Student: The target is a DUF371 domain-containing protein from Thermoprotei.

Target sequence: MSLCNSWFCIEIVKFRGHRNIRATHKTTLEITKDKELTPRGDCIIGVSADKALHDFSERFRKLVSNSDSKLLVMVISDKGNYDIVSAEGHPKLSYTDENKIIIRKSTYIAGNTAGIKSNKSAIDINRKLINDLREGSEGLAIFIVIRKS

Starting minibinder: DDDDEDFEEASEAFADKLQDFARSHDVDDDDIDAFAELVFTPAFHKFIAKHARRLFGPGSNFDLALAQ

Predicted complex (target, then binder):
Amino acid sequence: MSLCNSWFCIEIVKFRGHRNIRATHKTTLEITKDKELTPRGDCIIGVSADKALHDFSERFRKLVSNSDSKLLVMVISDKGNYDIVSAEGHPKLSYTDENKIIIRKSTYIAGNTAGIKSNKSAIDINRKLINDLREGSEGLAIFIVIRKS
Amino acid sequence: DDDDEDFEEASEAFADKLQDFARSHDVDDDDIDAFAELVFTPAFHKFIAKHARRLFGPGSNFDLALAQ
């Protein structure tokens, strides 16, 4: 589901926390539809997501597929702790993955890449928010894409 | 079924409120840097505490104590 106006589109993803969330990865952060998580998945901040990138609206995907677009992602727990991640769009972002959403500090692009040149990865996320998610809180990720016309 | 419809309505309401919030704080259209700065203000905390509850759905334990 998404909402667009003259200057932005929004997509909202629901997910759950998990006791094995560590969120220590230095270059990426990930939200996944998978329900299972081991401590080895150190980029994952949310599981059991109701959407992956392939579920985002066509209009959202068109806007983010531009190098002058910006992506803001607000991650919030059901206890109200939150953080904001900013990243860039890119023409090669396809949003084809059916299982994962990954935001990257690097410029690496695959079907699961939501945005590049991010200001934050998993290790940078508010630890109060991460602790909520480790305790099993529900979460939302609100994706906002803005493109200068 | 009913929960899906409620979430869709809640998502639309949240987006409208966020748009109103940005306009009320003089954020120009497509000024993403001004918008990003706005989200780090106490006013944004209050906006979240007020408007995000509905997004978690009727079974949610959303805690508004974030606002103080």

Tutor: However plausible they look, all the structures and binding effects here are computed, not measured.

Student: What do the binder edits Asp28→Ala, Phe56→Met and Asp63→Arg do?

Tutor: The modelled interaction gets weaker, and the parent sequence stays. Phe56, in helix 3, lies against target Ile76, Leu140 and their neighbours, while Asp28 and Asp63 have no steady partner. Losing the ring could matter, but the candidate has no reliable pose to check.

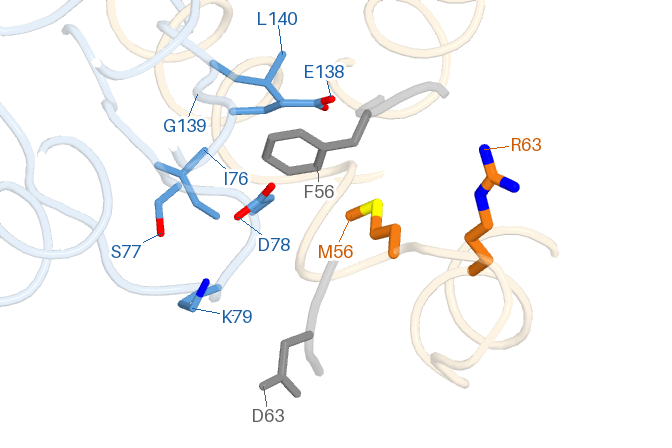
Phe56→Met and Asp63→Arg overlaid on the parent pose near target Ile76 and Leu140, with old side chains gray, new ones orange and target residues blue. Each close-up shows one of several predicted models, with close polar atoms joined by dashes; only those that persist from model to model count as bonds in the text.

Student: What about His45→Phe, Ala49→Gly and Phe56→Met, all in helix 3?

Tutor: Again the modelled interaction is weaker, with the placement uncertain. His45 hydrogen-bonds to target Tyr82, which a phenylalanine side chain cannot do. Ala49 has no steady contact, but glycine may loosen its helix.

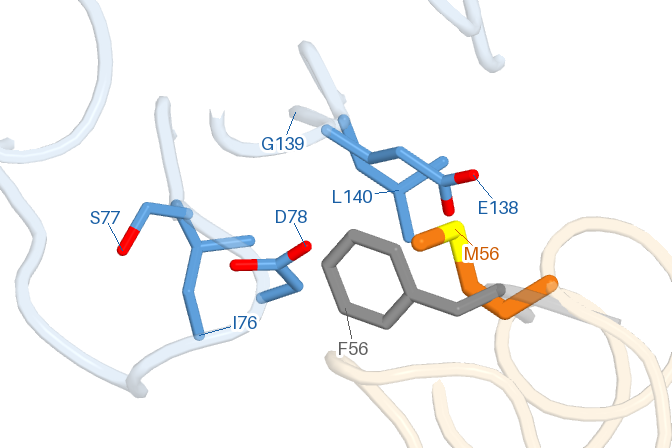
Phe56→Met beside target Ile76, Asp78 and Leu140.

Student: And Leu55→Asp, Ser60→Gly and Asp63→Asn?

Tutor: These weaken the modelled interaction and leave no dependable pose. Leu55 in helix 3 rests on target Ile12 and Leu140, greasy partners that would suit a charge poorly. The other two positions have little or no contact.

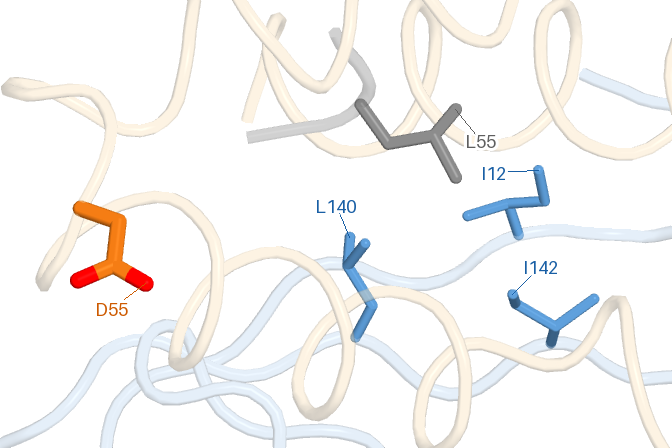
Leu55→Asp overlaid on the parent pose near target Ile12, Leu140 and Ile142.

Student: How does a candidate with Ala15→Arg, Phe44→Met and Asp63→Arg fare?

Tutor: Its modelled interaction is weaker, and its position unresolved. Ala15 in helix 1 meets target Leu3, where a long, charged arginine may not fit. Methionine also replaces the helix 3 ring that touches target Met74.

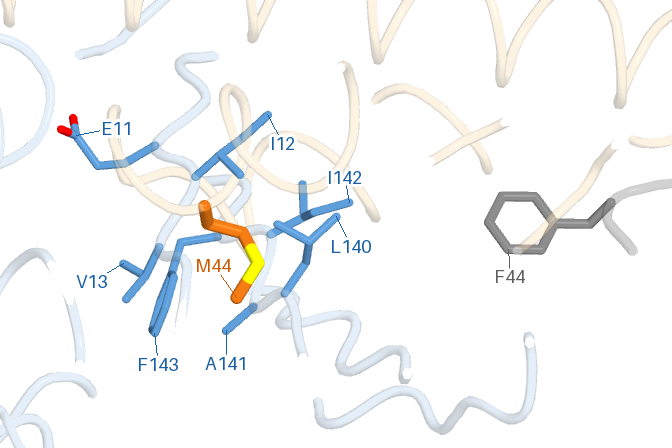
Phe44→Met overlaid on the parent pose, with target Ile12, Leu140 and Ile142.

Student: What happens with Ser11→Ala, Leu18→Ile and Gly59→Tyr?

Tutor: The modelled interaction gets much stronger, and this becomes the parent sequence. In helix 1, Leu18 only grazes target Ile10 and Ile144, whereas Ile18 settles against target Phe8. Ala11 trades serine's contact with target Met1 for light touches on Leu3 and Ile12, and loop residue Tyr59 has no steady partner. Binder Gln19, Ala22 and Val27 now reach target Trp7, though some contacts elsewhere go. Better coverage of Trp7 and Phe8 may explain the gain, but no single edit can take credit.

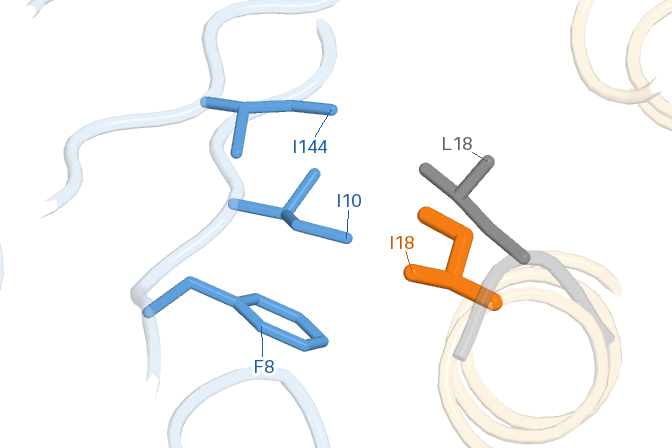
Leu18→Ile with target Phe8, Ile10 and Ile144.

Student: From that parent, what about Arg23→Ile, Phe35→Leu and Leu55→Tyr?

Tutor: A much weaker modelled interaction results, without a trustworthy pose. Phe35 in helix 2 spans target Trp7, Phe8 and Ile146, which leucine may be too small to do. Tyrosine could crowd target Ile12 and Leu140, while the replaced Arg23 only brushes target Trp7.

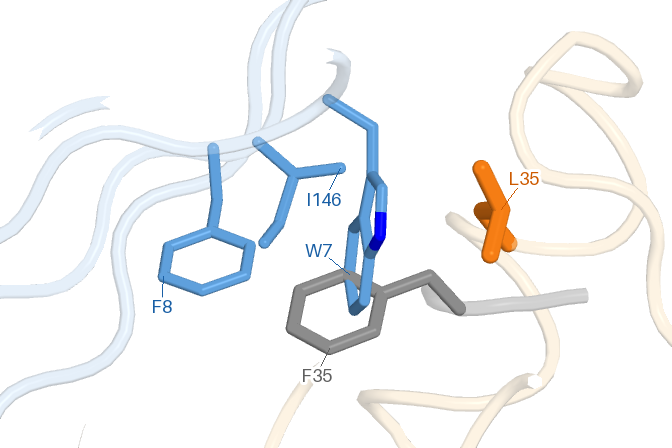
Phe35→Leu beside target Trp7, Phe8 and Ile146.

Student: And Asp28→Leu, Asp31→Met and Phe44→Asn?

Tutor: The modelled interaction weakens sharply, and the binder finds no clear position. Both aspartates lie in the loop beside target Trp7, with Asp28 bonding through a backbone contact, so replacing them might reshape that loop. Polar asparagine is also a poor substitute for Phe44 against target Ile144.

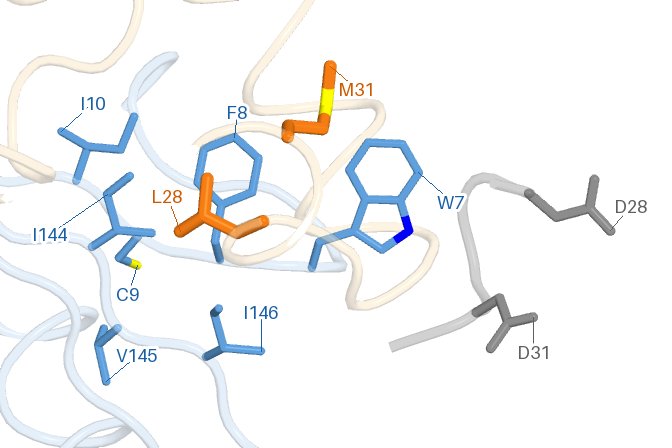
Asp28→Leu and Asp31→Met overlaid on the parent pose near target Trp7, Phe8 and Ile146.

Student: What follows from Phe35→Tyr, Ala49→Gly and Phe56→Leu?

Tutor: A far weaker modelled interaction, with no reliable arrangement. Tyrosine brings a hydroxyl to the nonpolar site at target Trp7, Phe8 and Ile146. Glycine removes the methyl now touching target Met74 and Tyr82, and leucine offers target Ile76 and Leu140 less surface. Any of these could contribute.

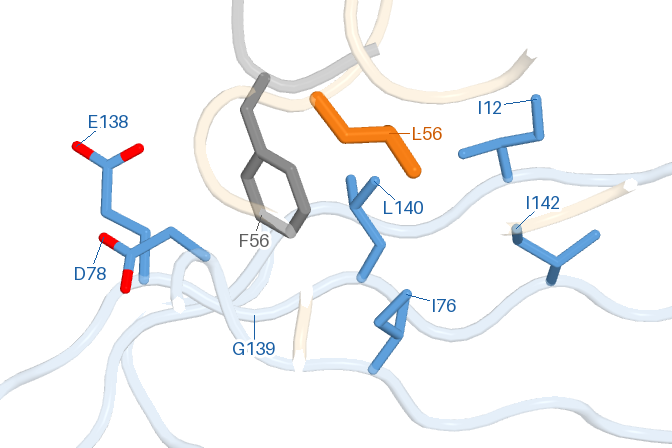
Phe56→Leu overlaid on the parent pose near target Ile76, Leu140 and Ile142.

Student: How about Phe40→Arg, Phe44→Met and Arg53→Gly?

Tutor: The modelled interaction is much weaker here, and the pose is in doubt. Phe40 in helix 2 covers target Lys70, Leu72 and Ser86, so arginine would put a positive charge near a lysine. Glycine cannot make Arg53's hydrogen bond to the backbone of target Lys79, and the ring against target Ile144 goes too.

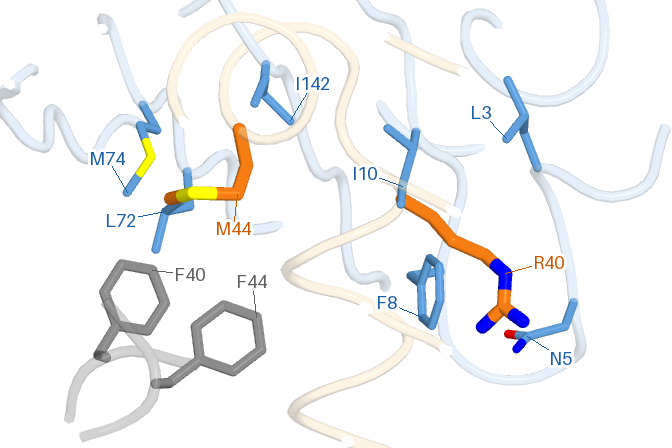
Phe40→Arg and Phe44→Met overlaid on the parent pose, with target Phe8, Leu72 and Met74.

Student: Suppose the edits are Asp29→Ala, Ala36→Glu and Lys46→Phe?

Tutor: Then the modelled interaction gets much weaker. Loop residue Ala29 still touches target Trp7 but lacks Asp29's backbone hydrogen bonds to target Ser6 and Trp7. Binder Gln19, Ala22 and Val27 also leave Trp7. Glu36 reaches target Lys70, apparently without compensating, and position 46 only skims target Tyr82 either way.

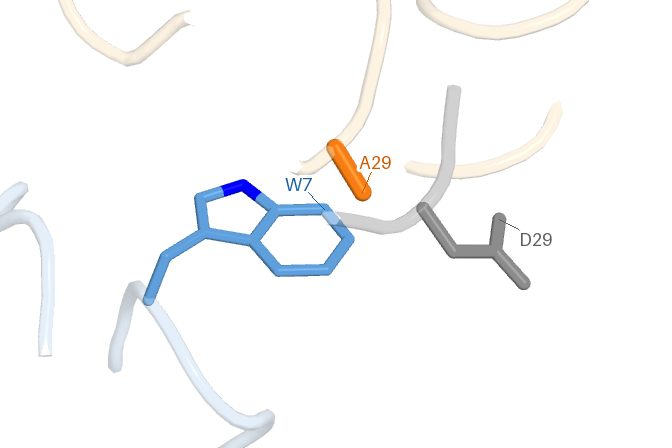
Asp29→Ala beside target Trp7.

Student: What do Gln19→Glu, Ile32→Ala and Asp63→Arg give?

Tutor: A stronger modelled interaction, and a new parent sequence. Glu19 in helix 1 keeps the contact with target Trp7, adds Phe8 and hydrogen-bonds to Asn5, a natural partner for a carboxylate. Ala32 in helix 2 meets target Arg147 and Ser149, where isoleucine met Lys148. Arg63 in helix 4 lightly touches the oppositely charged target Glu138. That edit also appears in two weaker candidates, so its own value is unclear.

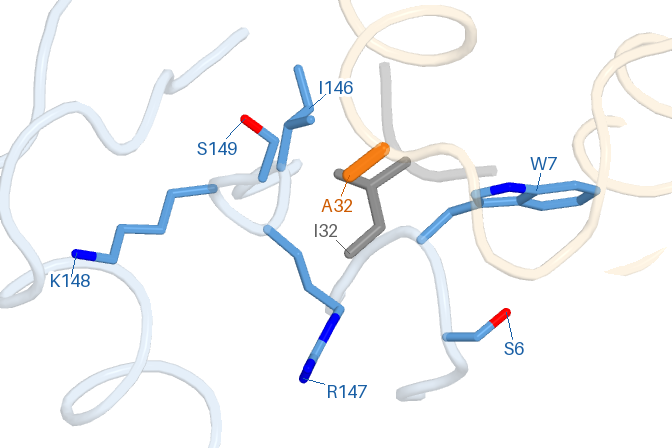
Ile32→Ala with target Arg147, Lys148 and Ser149.

Student: Building on that, what about Phe7→Asn, Asp33→Leu and Pro58→Phe?

Tutor: The modelled interaction becomes far weaker, with no settled pose. Phe7 in helix 1 lies across target Ile12, Lys14 and Leu140, a patch that small, polar asparagine would cover poorly. Leucine cannot keep Asp33's hydrogen bond to target Ser149, and losing proline may alter the loop near target Asp78.

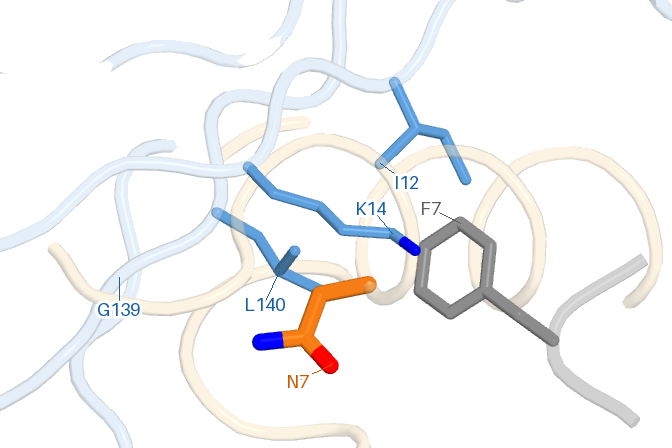
Phe7→Asn overlaid on the parent pose near target Ile12, Lys14 and Leu140.

Student: And Phe7→Glu, His45→Gly and Leu66→Asp?

Tutor: This candidate's modelled interaction is also much weaker, and its placement unreliable. Glutamate might pair with target Lys14, but would set a charge against Ile12 and Leu140. Glycine removes the side chain resting on target Ile84, while Leu66 in helix 4 has only a faint contact with target Arg16 to lose.

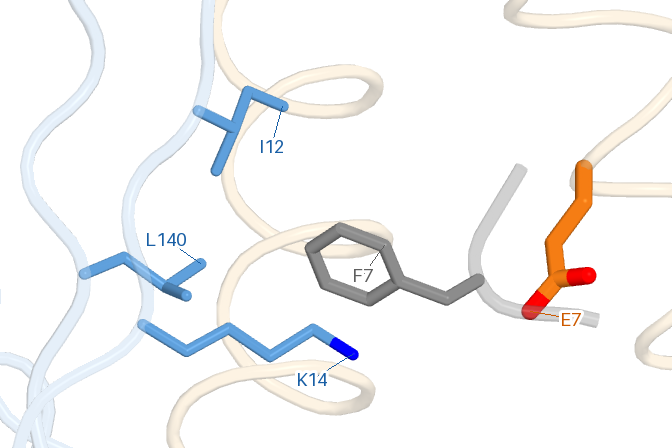
Phe7→Glu overlaid on the parent pose near target Ile12, Lys14 and Leu140.

Student: What comes of Ala32→Asp, Pro58→Leu and Ala67→Leu?

Tutor: The modelled interaction gets weaker. Asp32 stays against target Arg147, seemingly a good charge match, but loses Ser149. Neither leucine finds a steady partner. Other contacts come and go, so the cause is unclear.

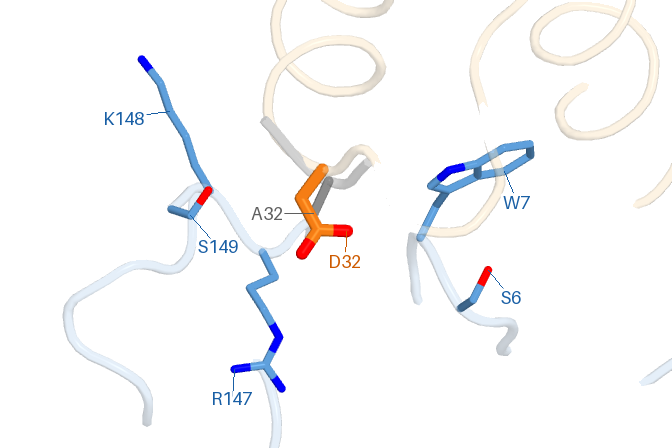
Ala32→Asp beside target Arg147 and Ser149.

Student: How do Glu8→Lys, Glu12→Asp and Ala52→Tyr turn out?

Tutor: They make the modelled interaction much weaker. Tyr52 in helix 3 turns alanine's faint contacts into firm ones with target Ile76 and Gly80, including a hydrogen bond to the Gly80 backbone. Lys8 reaches target Met1, while the shorter Asp12 loses Leu3. The whole binder shifts, however, and its Phe7 leaves target Leu140. The bulky tyrosine may gain local contacts at the expense of the overall fit.

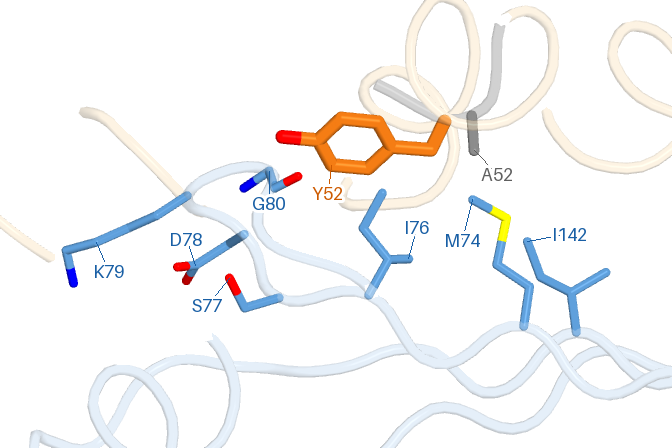
Ala52→Tyr with target Met74, Ile76 and Gly80.

Student: What about Val39→Ala, Phe56→Met and Phe62→Leu?

Tutor: The modelled interaction is about unchanged, so the parent sequence stays. Ala39 in helix 2 loosens valine's hold on target Leu72 and Ile146, and Leu62 loses the ring's contacts with target Glu138, Gly139 and Leu140. Met56 keeps target Leu140 and trades Ile12 and Ile142 for the stretch around Ile76. Flexible methionine seems acceptable here, which cautions against blaming it for the earlier losses.

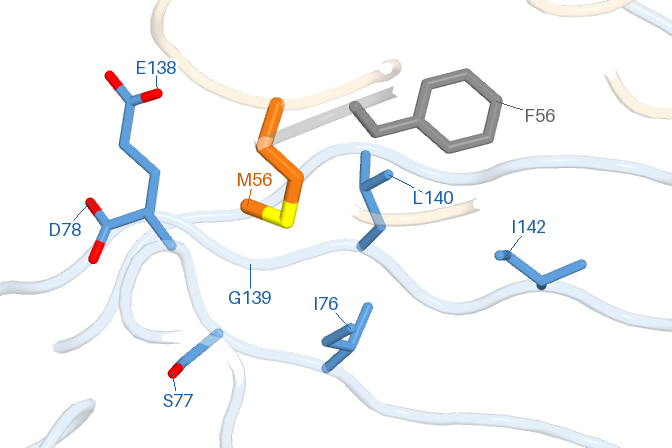
Phe56→Met among target Ile76, Asp78, Leu140 and Ile142.

Student: And Ala11→Tyr, Ala65→Asp and Leu66→Lys?

Tutor: The modelled interaction weakens greatly. Tyr11 presses on target Leu3, Ile10 and Ile12 and bonds to the Ile10 backbone, but binder Phe7 loses target Leu140 and binder Glu12 loses target Leu3. The ring may nudge helix 1 aside. The new charges in helix 4 have no steady target contact, though they could affect the fold.

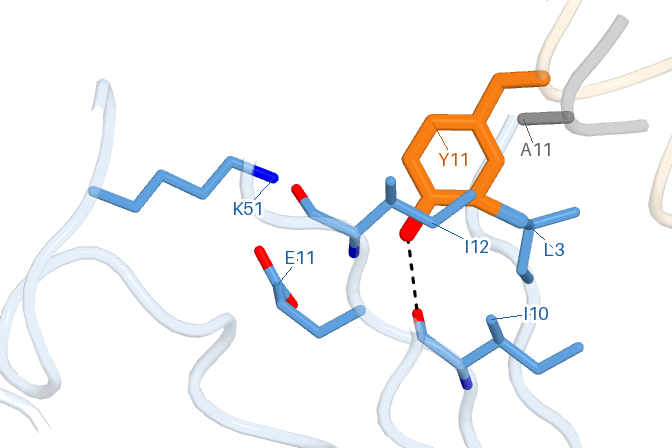
Ala11→Tyr beside target Leu3, Ile10 and Ile12.

Student: What is the effect of Ala49→Gly, Pro58→Val and Ala65→Arg?

Tutor: A weaker modelled interaction. Ala49 rests on target Tyr82, which glycine only brushes, and neither Val58 nor Arg65 engages the target steadily. Every candidate with Gly49 does worse, consistent with a useful methyl or a steadier helix, although the edit never comes alone.

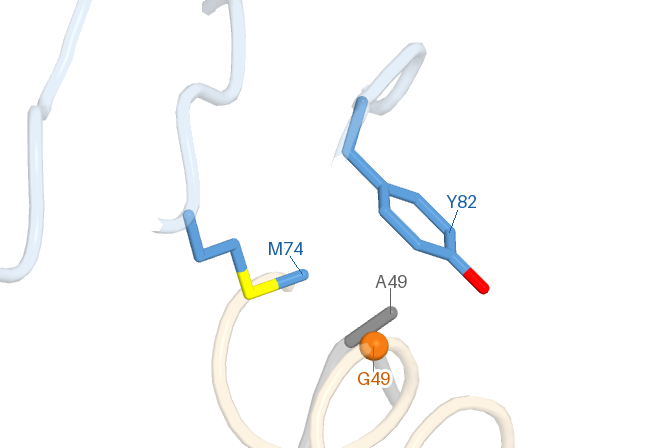
Ala49→Gly with target Met74 and Tyr82.

Student: What about Phe7→Met, Phe35→Glu and Pro58→Arg?

Tutor: With these, the modelled interaction gets far weaker. Met7 keeps target Ile12 but loses Lys14 and Leu140. Glu35 keeps target Trp7 but loses Phe8 and Ile146. Each replacement covers only part of what the ring did, and Arg58 gives up proline's slight contact with target Asp78.

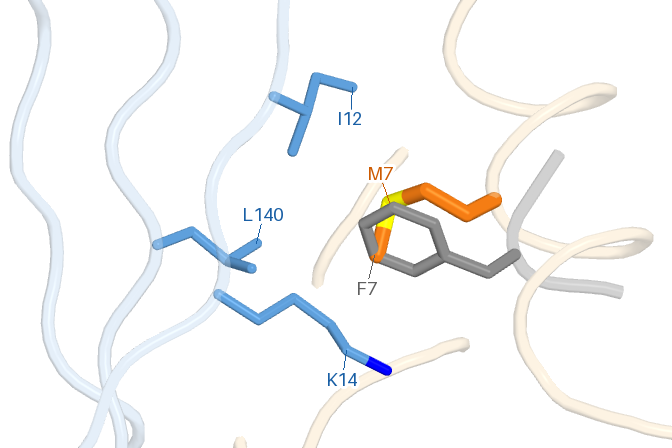
Phe7→Met beside target Ile12, Lys14 and Leu140.

Student: Which design is best overall?

Tutor: The one carrying Ser11→Ala, Leu18→Ile, Gly59→Tyr, Gln19→Glu, Ile32→Ala and Asp63→Arg. Its modelled interaction is much stronger than the starting design's, and its interface is predicted with confidence.

Final sequence: DDDDEDFEEAAEAFADKIEDFARSHDVDDDDADAFAELVFTPAFHKFIAKHARRLFGPYSNFRLALAQ

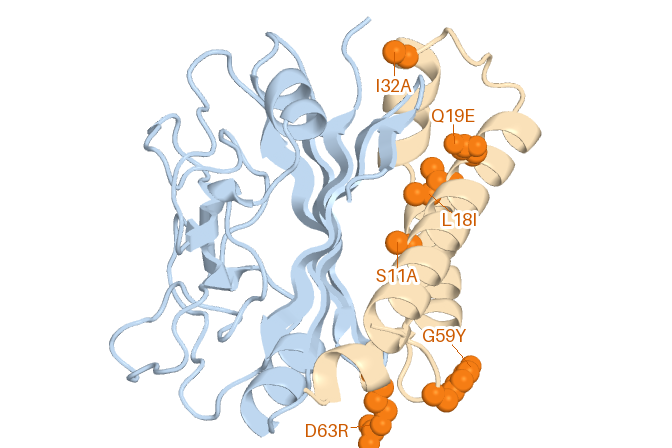
The final complex, with the target pale blue, the binder pale orange and the side chains that differ from the start as orange spheres.

Student: So what does this target want from a binder?

Tutor: The predictions favor broad nonpolar coverage of its strands, with the caveat that no edit appears alone. That means phenylalanine at binder position 7 for target Ile12 and Leu140, at 14 for Ile10, Met74 and Ile142, at 35 for Trp7, Phe8 and Ile146, and at 40 for Leu72. Position 56 suits a large nonpolar side chain, and methionine can be tolerated there.

Around target Trp7 and Phe8, they favor binder Ile18, Ala22 and Val27, with the Asp28 and Asp29 loop intact. Hydrogen bonds complete the interface, from binder Glu19 to target Asn5, Asp33 to Ser149, and Arg53 to the Gly80 backbone.

They lean against charged or polar replacements on the nonpolar face, glycine within helix 3, replacing Phe44 or Pro58, and bulky rings at 11 or 52, where alanine appears to leave room for the rest of the binder to fit.